# Reading an antibody interface on an ArsC family reductase

The starting design is an antibody Fv whose heavy chain sits against helices of a bacterial ArsC family reductase, while its light chain reaches across to a neighboring strand and loop.

Target sequence: MMTLYGIKNCDTVKAARQWLEQNTVEYRFHDLRSDGLTQELLLHWFEETDWKTLLNQRSTSWRQLDDGQKSDLSETKALHLMQAFPTLIKRPVLDTGSQIIIGFKAEDYQSRLS

Starting design: VH: QVQLQESGPGLVKPSETLSLTCTVSGFSLSKYTLHWVRQAPGKGLEWLGVIFSSEITVYNTPFTSRLTISVDTSKNQFSLKLSSVTAADTAVYYCARKEPGQGLHWGQGTLVTVSS VL: EIVLTQSPDFQSVTPKEKVTITCRASQSVFFYLHWYQQKPDQSPKLLIKHASTLESGIPSRFSGSGSGTDFTLTINSLEAEDAATYYCQQSLIFPRTFGQGTKLEIK

None of these antibodies has been made or assayed, so every structure and outcome here is computed. Numbering runs sequentially along each chain. Antibody residues are labelled heavy or light, and all others belong to the target.

The target's Glu47 lies at the center, hydrogen bonding with heavy Thr33 and heavy His35 and forming a salt bridge with light Arg96. Next door, Glu48 pairs with heavy Lys98. On one flank, CDR-H2 covers Leu43, Glu75 and Thr76. On the other, CDR-L1 meets Asp95, Gly97 and Ser98.

Each trial is compared with the parent, the best design so far.

## The aromatic flanks

Trial 1. What do heavy T33Y and heavy F52H do together? The threonine hydrogen bonds to Glu47, and the phenylalanine rests against Leu43, Glu47 and Glu75.

Prediction: The pair is expected to hurt, and the variant has no reliable modelled position on the target. Tyrosine may crowd Glu47, or histidine may be too polar for Leu43, but their effects cannot be separated.

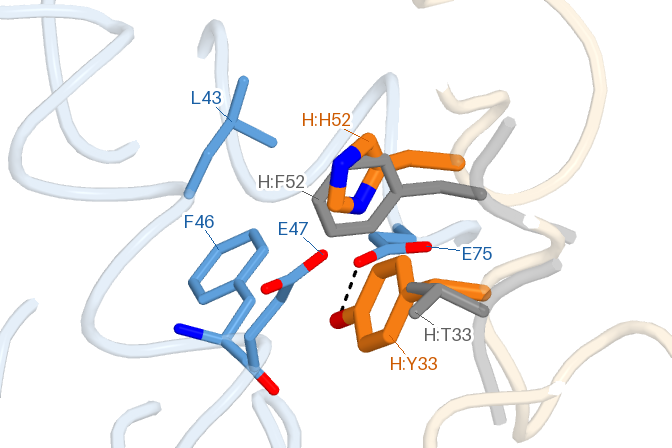
Heavy T33Y and heavy F52H near target Leu43, Glu47 and Glu75, with old side chains in gray, new ones in orange and target residues in blue. Here and below, any dashes link polar atoms that lie close in one sampled model; the text goes by what most predictions agree on, which may be fewer bonds.

Trial 2. How does heavy F52Y fare with light Y32N? Heavy Phe52 touches Leu43, Glu47 and Glu75. Light Tyr32 lies across His44, Glu48, Gly97 and Ser98 and hydrogen bonds to Asp95.

Prediction: This variant is predicted to bind more weakly, and its contacts are uncertain. Burying a new hydroxyl on the heavy side could be costly, as could losing a broad ring on the light side.

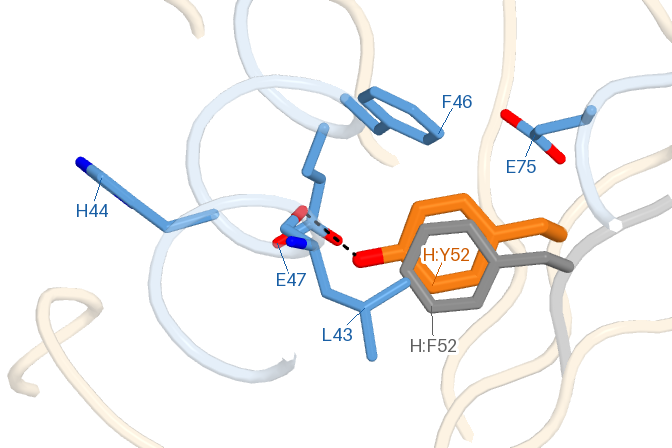
Heavy F52Y beside target Leu43, Phe46, Glu47 and Glu75.

Trial 3. What about heavy I56T with light F30I? The isoleucine nestles against Leu43 and Leu79, while the phenylalanine touches Met1 and Gly97.

Prediction: Predicted affinity decreases sharply, and no dependable binding arrangement emerges. A small, polar threonine is plausibly a poor partner for leucines, though the missing light-chain ring may also matter.

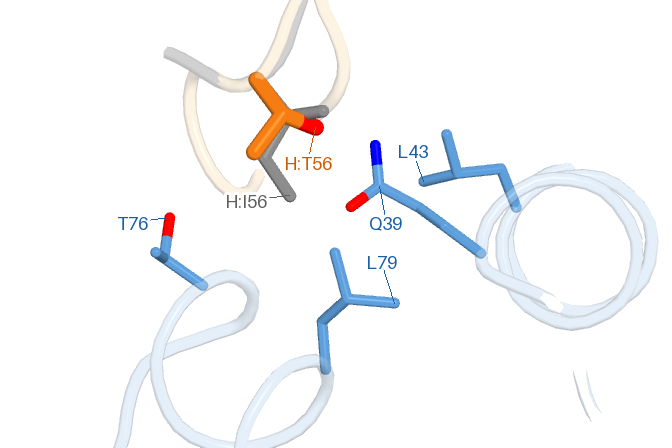
Heavy I56T laid onto the parent's pose, with target Gln39, Leu43, Thr76 and Leu79.

Trial 4. What happens with light Y32T alone? The tyrosine hydrogen bonds to Asp95 and spans the surface from His44 and Glu48 to Gly97 and Ser98.

Prediction: Predicted affinity is about the same, and the parent stays. The threonine hydrogen bonds to the Gly97 backbone. Elsewhere, heavy Phe52 reaches Phe46 and light Phe94 reaches Leu43, while heavy Ser54 lets go of Thr76. These adjustments may offset the lost ring. A residue with a wide footprint can still be replaceable.

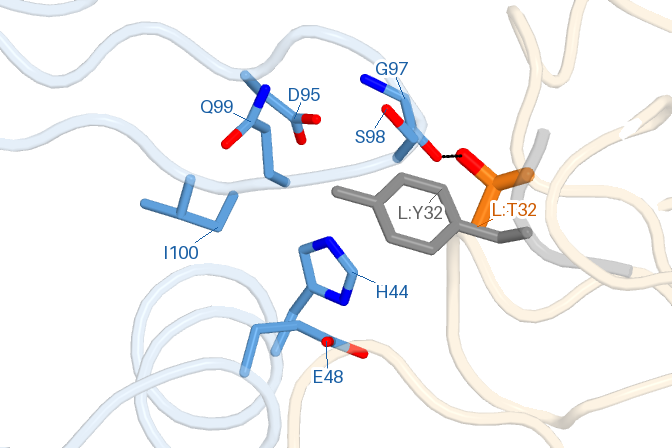
Light Y32T among target His44, Glu48, Asp95, Gly97 and Ser98.

## Around the target's Glu47

Trial 5. What does heavy F52L do? It puts a branched hydrocarbon in place of the ring that meets Leu43, Glu47 and Glu75.

Prediction: The mutation is expected to hurt badly, and the antibody can no longer be placed with confidence. Hydrophobicity alone seems insufficient here, perhaps because leucine lacks the ring's reach and flat face and offers no other interaction in return.

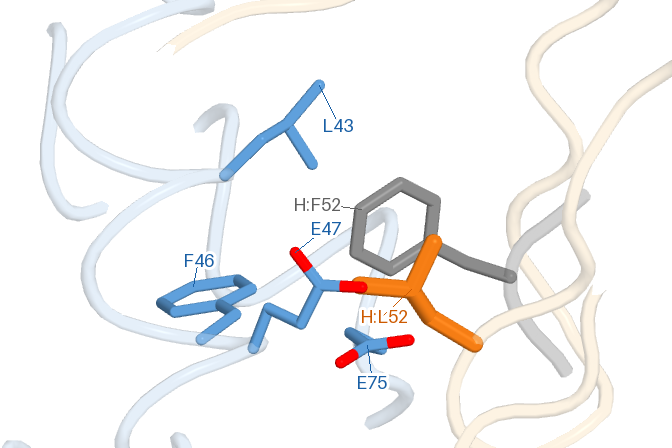
Heavy F52L beside target Leu43, Phe46, Glu47 and Glu75.

Trial 6. How does this acidic surface respond to heavy T33R and heavy P100R? The threonine bonds to Glu47, and the proline, in CDR-H3, leans on Thr49.

Prediction: Predicted affinity decreases, with no trustworthy picture of the contacts. Opposite charges attract, but the side chains must also fit. Arginine may be too long for the space beside Glu47, and removing proline may loosen CDR-H3.

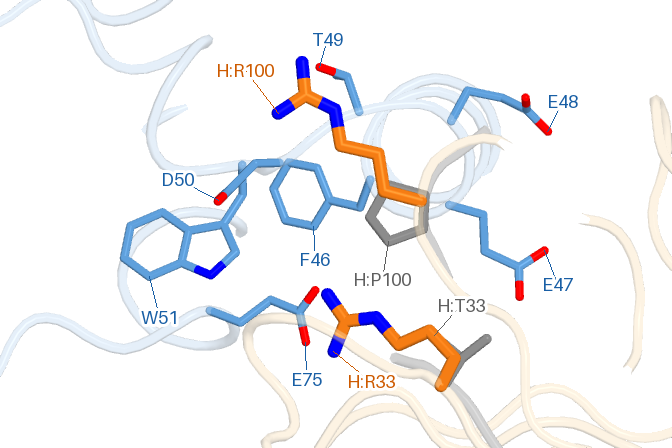
Heavy T33R and heavy P100R laid onto the parent's pose, near target Glu47, Glu48, Thr49 and Asp50.

Trial 7. What comes of heavy F52K? A flexible, positive side chain replaces the ring lying against Leu43, Glu47 and Glu75.

Prediction: Binding is expected to be roughly unchanged, and the mutation is not kept. Lysine still touches Leu43 and forms a salt bridge with Glu75, which heavy Ser54 releases. Light His50 gains a hydrogen bond to Glu48. Lysine's carbon chain probably replaces some of the ring's packing, while its charge supplies compensation that leucine cannot.

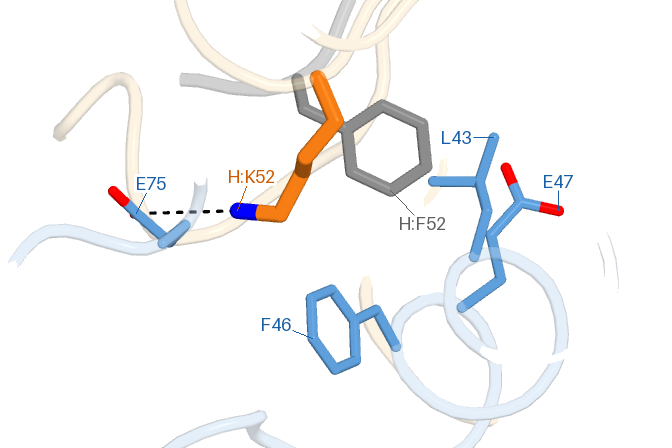
Heavy F52K with target Leu43, Phe46, Glu47 and Glu75.

Trial 8. What if heavy F52N is combined with heavy G101K? The phenylalanine sits against Leu43, Glu47 and Glu75, and the glycine shares a backbone-to-backbone hydrogen bond with Glu47.

Prediction: The variant is predicted to bind far more weakly, and its placement is unresolved. Asparagine has neither a ring nor a long, charged arm, which could explain the loss. A bulky residue replacing the glycine might contribute too.

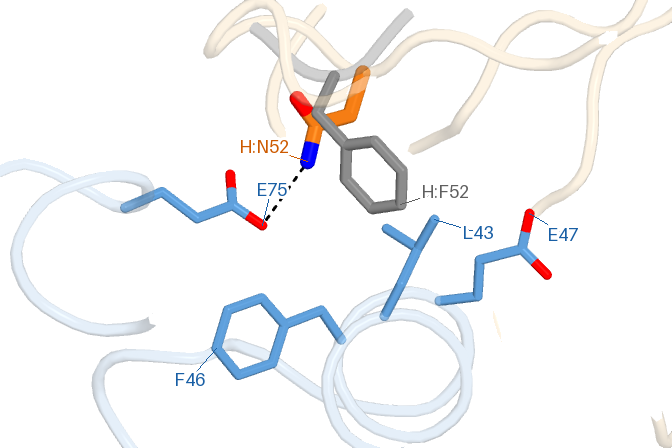
Heavy F52N near target Leu43, Phe46, Glu47 and Glu75.

Trial 9. How do heavy T33V and light F94V fare? The threonine hydrogen bonds to Glu47, and light Phe94 uses its backbone to bond with Glu40.

Prediction: Predicted affinity decreases steeply, leaving no clear model of the complex. Valine resembles threonine in shape but lacks its hydroxyl, so a lost bond to Glu47 is a reasonable suspect. The light-chain mutation cannot be ruled out.

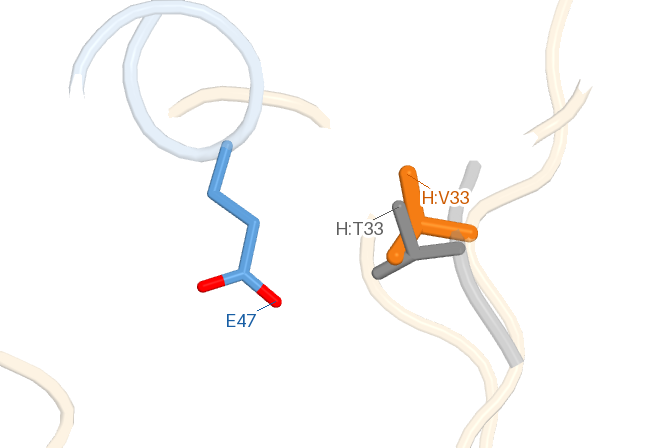
Heavy T33V next to target Glu47.

Trial 10. And heavy T33D by itself? Aspartate replaces the threonine that touches and hydrogen bonds to Glu47.

Prediction: This is expected to hurt severely. The new contacts are uncertain, but the chemistry suggests a cause: a hydrogen bond donor gives way to a negative charge right beside the target's carboxylate.

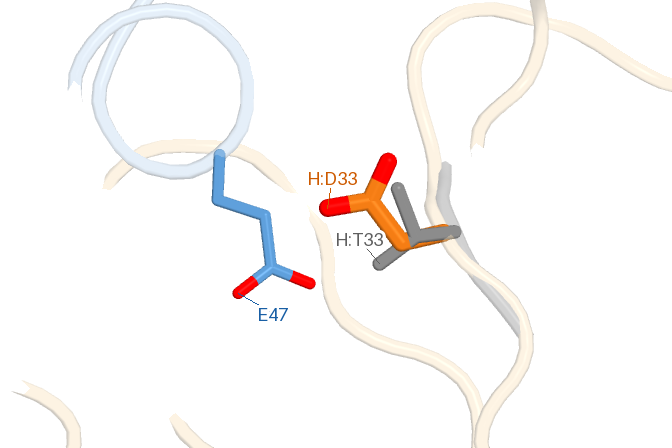
Heavy T33D laid onto the parent's pose, beside target Glu47.

Trial 11. What follows from heavy G101S with light F94M? Both original residues bond through their backbones, the glycine to Glu47 and the phenylalanine to Glu40.

Prediction: Predicted affinity holds about level, and the starting design remains the parent. The serine's backbone bonds to Glu48, while the methionine only grazes Glu40 and Glu47. Heavy Phe52 picks up Phe46, and heavy Ser54 loses Thr76. Serine may be small enough to keep CDR-H3 close to the helix.

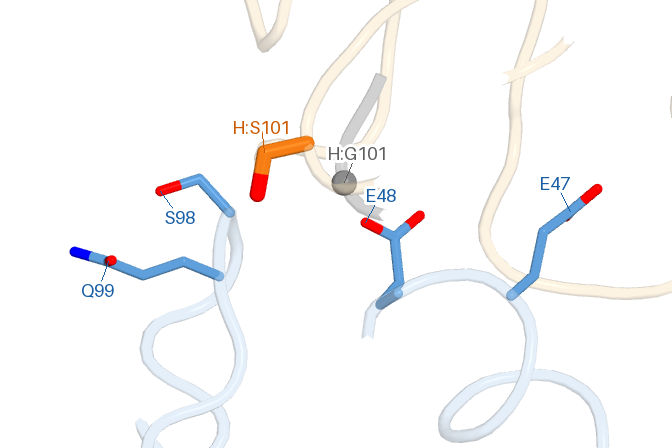
Heavy G101S with target Glu47, Glu48, Ser98 and Gln99.

Trial 12. What is the effect of heavy F52R with light F94Q? The heavy-chain ring contacts Leu43, Glu47 and Glu75, and the light-chain residue has its backbone bond to Glu40.

Prediction: The variant is predicted to bind much more weakly, with no credible structure to explain why. Arginine's broad tip may not fit where lysine does, or glutamine may be too polar for a position that accepts methionine.

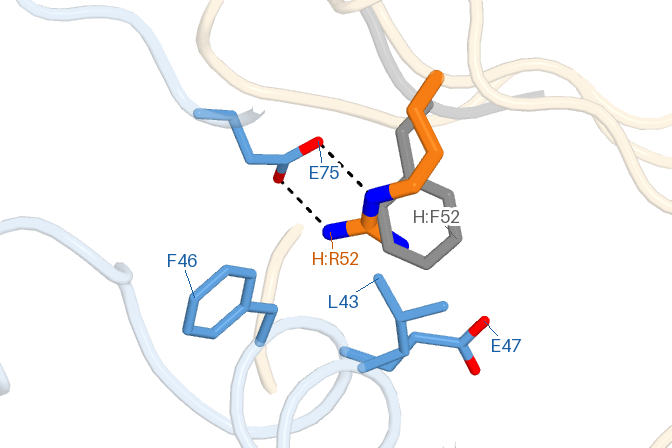
Heavy F52R beside target Leu43, Phe46, Glu47 and Glu75.

## The CDR-H2 and CDR-L1 edges

Trial 13. What do heavy I56L and light F31K do together? The isoleucine touches Leu43 and Leu79. The phenylalanine lies on Gly97 and Ser98, with a backbone-to-backbone bond to Gly97.

Prediction: This variant is predicted to bind much more tightly and becomes the parent. Heavy Leu56 settles against Leu43 and Glu75, and light Lys31 retains only the backbone bond. Heavy Lys31 now meets Asp50, heavy Phe52 reaches Phe46, and light Tyr32 bonds to the Gln99 backbone, while heavy Ser54 leaves Thr76. Leucine's different branching may seat CDR-H2 better, and lysine may suit the generally acidic site, but neither can be credited alone.

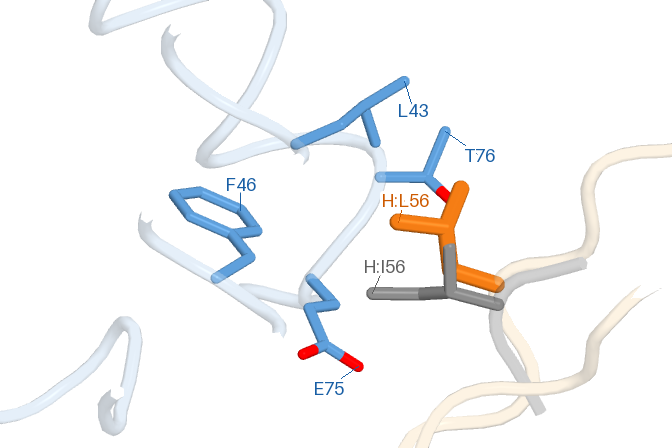
Heavy I56L with the earlier antibody laid onto the new pose, near target Leu43, Phe46, Glu75 and Thr76.

Trial 14. What does heavy E55D change? It shortens a glutamate that makes no consistent contact with the target.

Prediction: Predicted affinity increases, and the mutation joins the parent. The aspartate hydrogen bonds to Ser74 and Thr76, although it sits near the negative Glu75, which heavy Phe52 stops touching. The shorter, less mobile side chain probably positions its carboxylate well enough for those bonds to outweigh the repulsion.

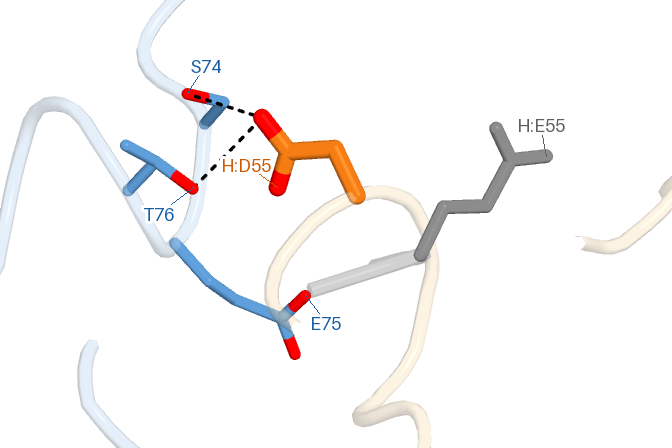
Heavy E55D alongside target Ser74, Glu75 and Thr76.

Trial 15. How does heavy S53L fare with light Y32H? The serine bonds to Glu75 through both side chain and backbone. The tyrosine bonds to His44, Asp95 and the Gln99 backbone, and covers Glu48, Gly97 and Ser98.

Prediction: The pair is expected to hurt greatly and is dropped. Leucine finds no lasting contact, and its neighbors lose bonds too: heavy Ser54 to Glu75 and heavy Asp55 to Ser74. Histidine keeps the Asp95 bond but covers less surface. Since an earlier parent tolerates light Y32T, the disrupted CDR-H2 network is the likelier cause, though this trial does not isolate it.

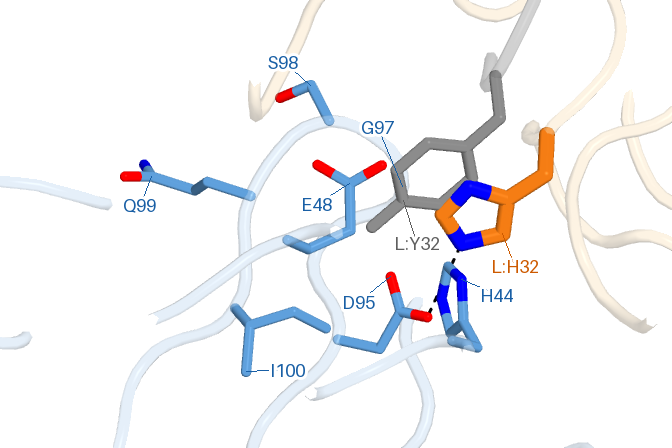
Light Y32H among target His44, Glu48, Asp95, Gly97 and Gln99.

Trial 16. What about heavy L56G with light F30Y? In this parent, the leucine rests against Leu43, Phe46 and Glu75, and the phenylalanine touches Gly97.

Prediction: Predicted affinity decreases sharply, so neither is kept. The antibody adopts a different pose, with the glycine making no stable contact and the tyrosine over at Leu43. Removing leucine may take away a hydrophobic anchor, although the tyrosine could also encourage the shift.

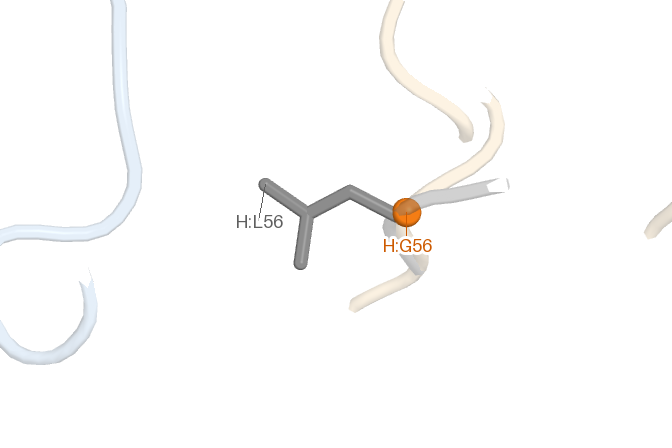
Heavy L56G with the parent laid onto the new pose, and no target residue near enough to draw.

Trial 17. What happens with light K31N? The lysine contacts the target through a backbone-to-backbone hydrogen bond with Gly97.

Prediction: Binding is expected to stay much the same, and the parent is retained. Asparagine preserves the backbone bond, and heavy Phe52 regains contact with Glu75. A positive charge therefore seems unnecessary here. The gain in trial 13 could still come from heavy Leu56, from removing light Phe31, or from both.

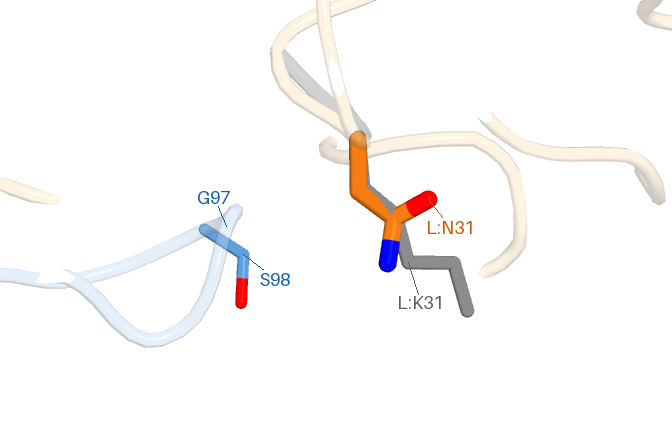
Light K31N beside target Gly97 and Ser98.

## The whole interface

The best design is the variant from trial 14, carrying heavy E55D, heavy I56L and light F31K. It is predicted to bind far more tightly than the starting design, and its interface is modelled with confidence.

Final design: VH: QVQLQESGPGLVKPSETLSLTCTVSGFSLSKYTLHWVRQAPGKGLEWLGVIFSSDLTVYNTPFTSRLTISVDTSKNQFSLKLSSVTAADTAVYYCARKEPGQGLHWGQGTLVTVSS VL: EIVLTQSPDFQSVTPKEKVTITCRASQSVFKYLHWYQQKPDQSPKLLIKHASTLESGIPSRFSGSGSGTDFTLTINSLEAEDAATYYCQQSLIFPRTFGQGTKLEIK

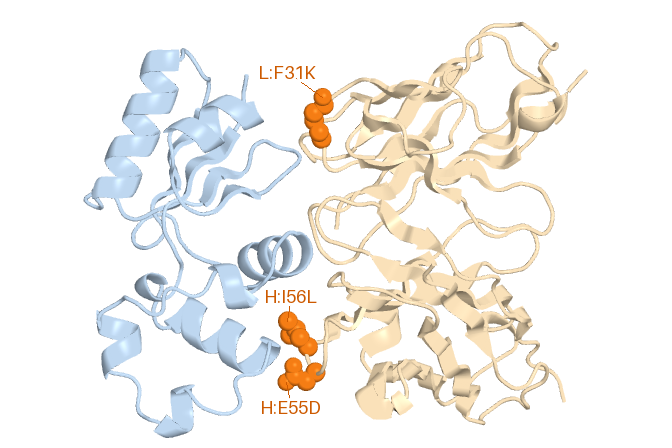
The final complex, with the target in pale blue, the antibody in pale orange, and heavy E55D, heavy I56L and light F31K as orange spheres.

The predictions favor a binder that surrounds the target's Glu47 with hydrogen bond donors and well-placed positive charge. Heavy Thr33, heavy His35 and light Arg96 fill that role, while heavy Lys98 pairs with Glu48. Every variant that replaces heavy Thr33 ranks lower, though only aspartate is tried alone.

Over Leu43 and Phe46, they favor phenylalanine at heavy 52 and leucine at heavy 56. Lysine is a workable alternative at heavy 52 in the starting design, apparently because it reaches Glu75. Along Ser74 to Thr76, short polar side chains suit the surface, with serine at heavy 53 and aspartate at heavy 55. Parts of the light chain look more permissive: light 31 accepts lysine or asparagine with its backbone bond intact, and light 32 tolerates threonine in the starting design.

The clearest things to avoid are a negative charge at heavy 33 and leucine at heavy 52. Paired mutations also caution against shrinking heavy 56, replacing light Phe30, putting bulk at heavy 53 or heavy 101, and adding arginines simply because the target is acidic.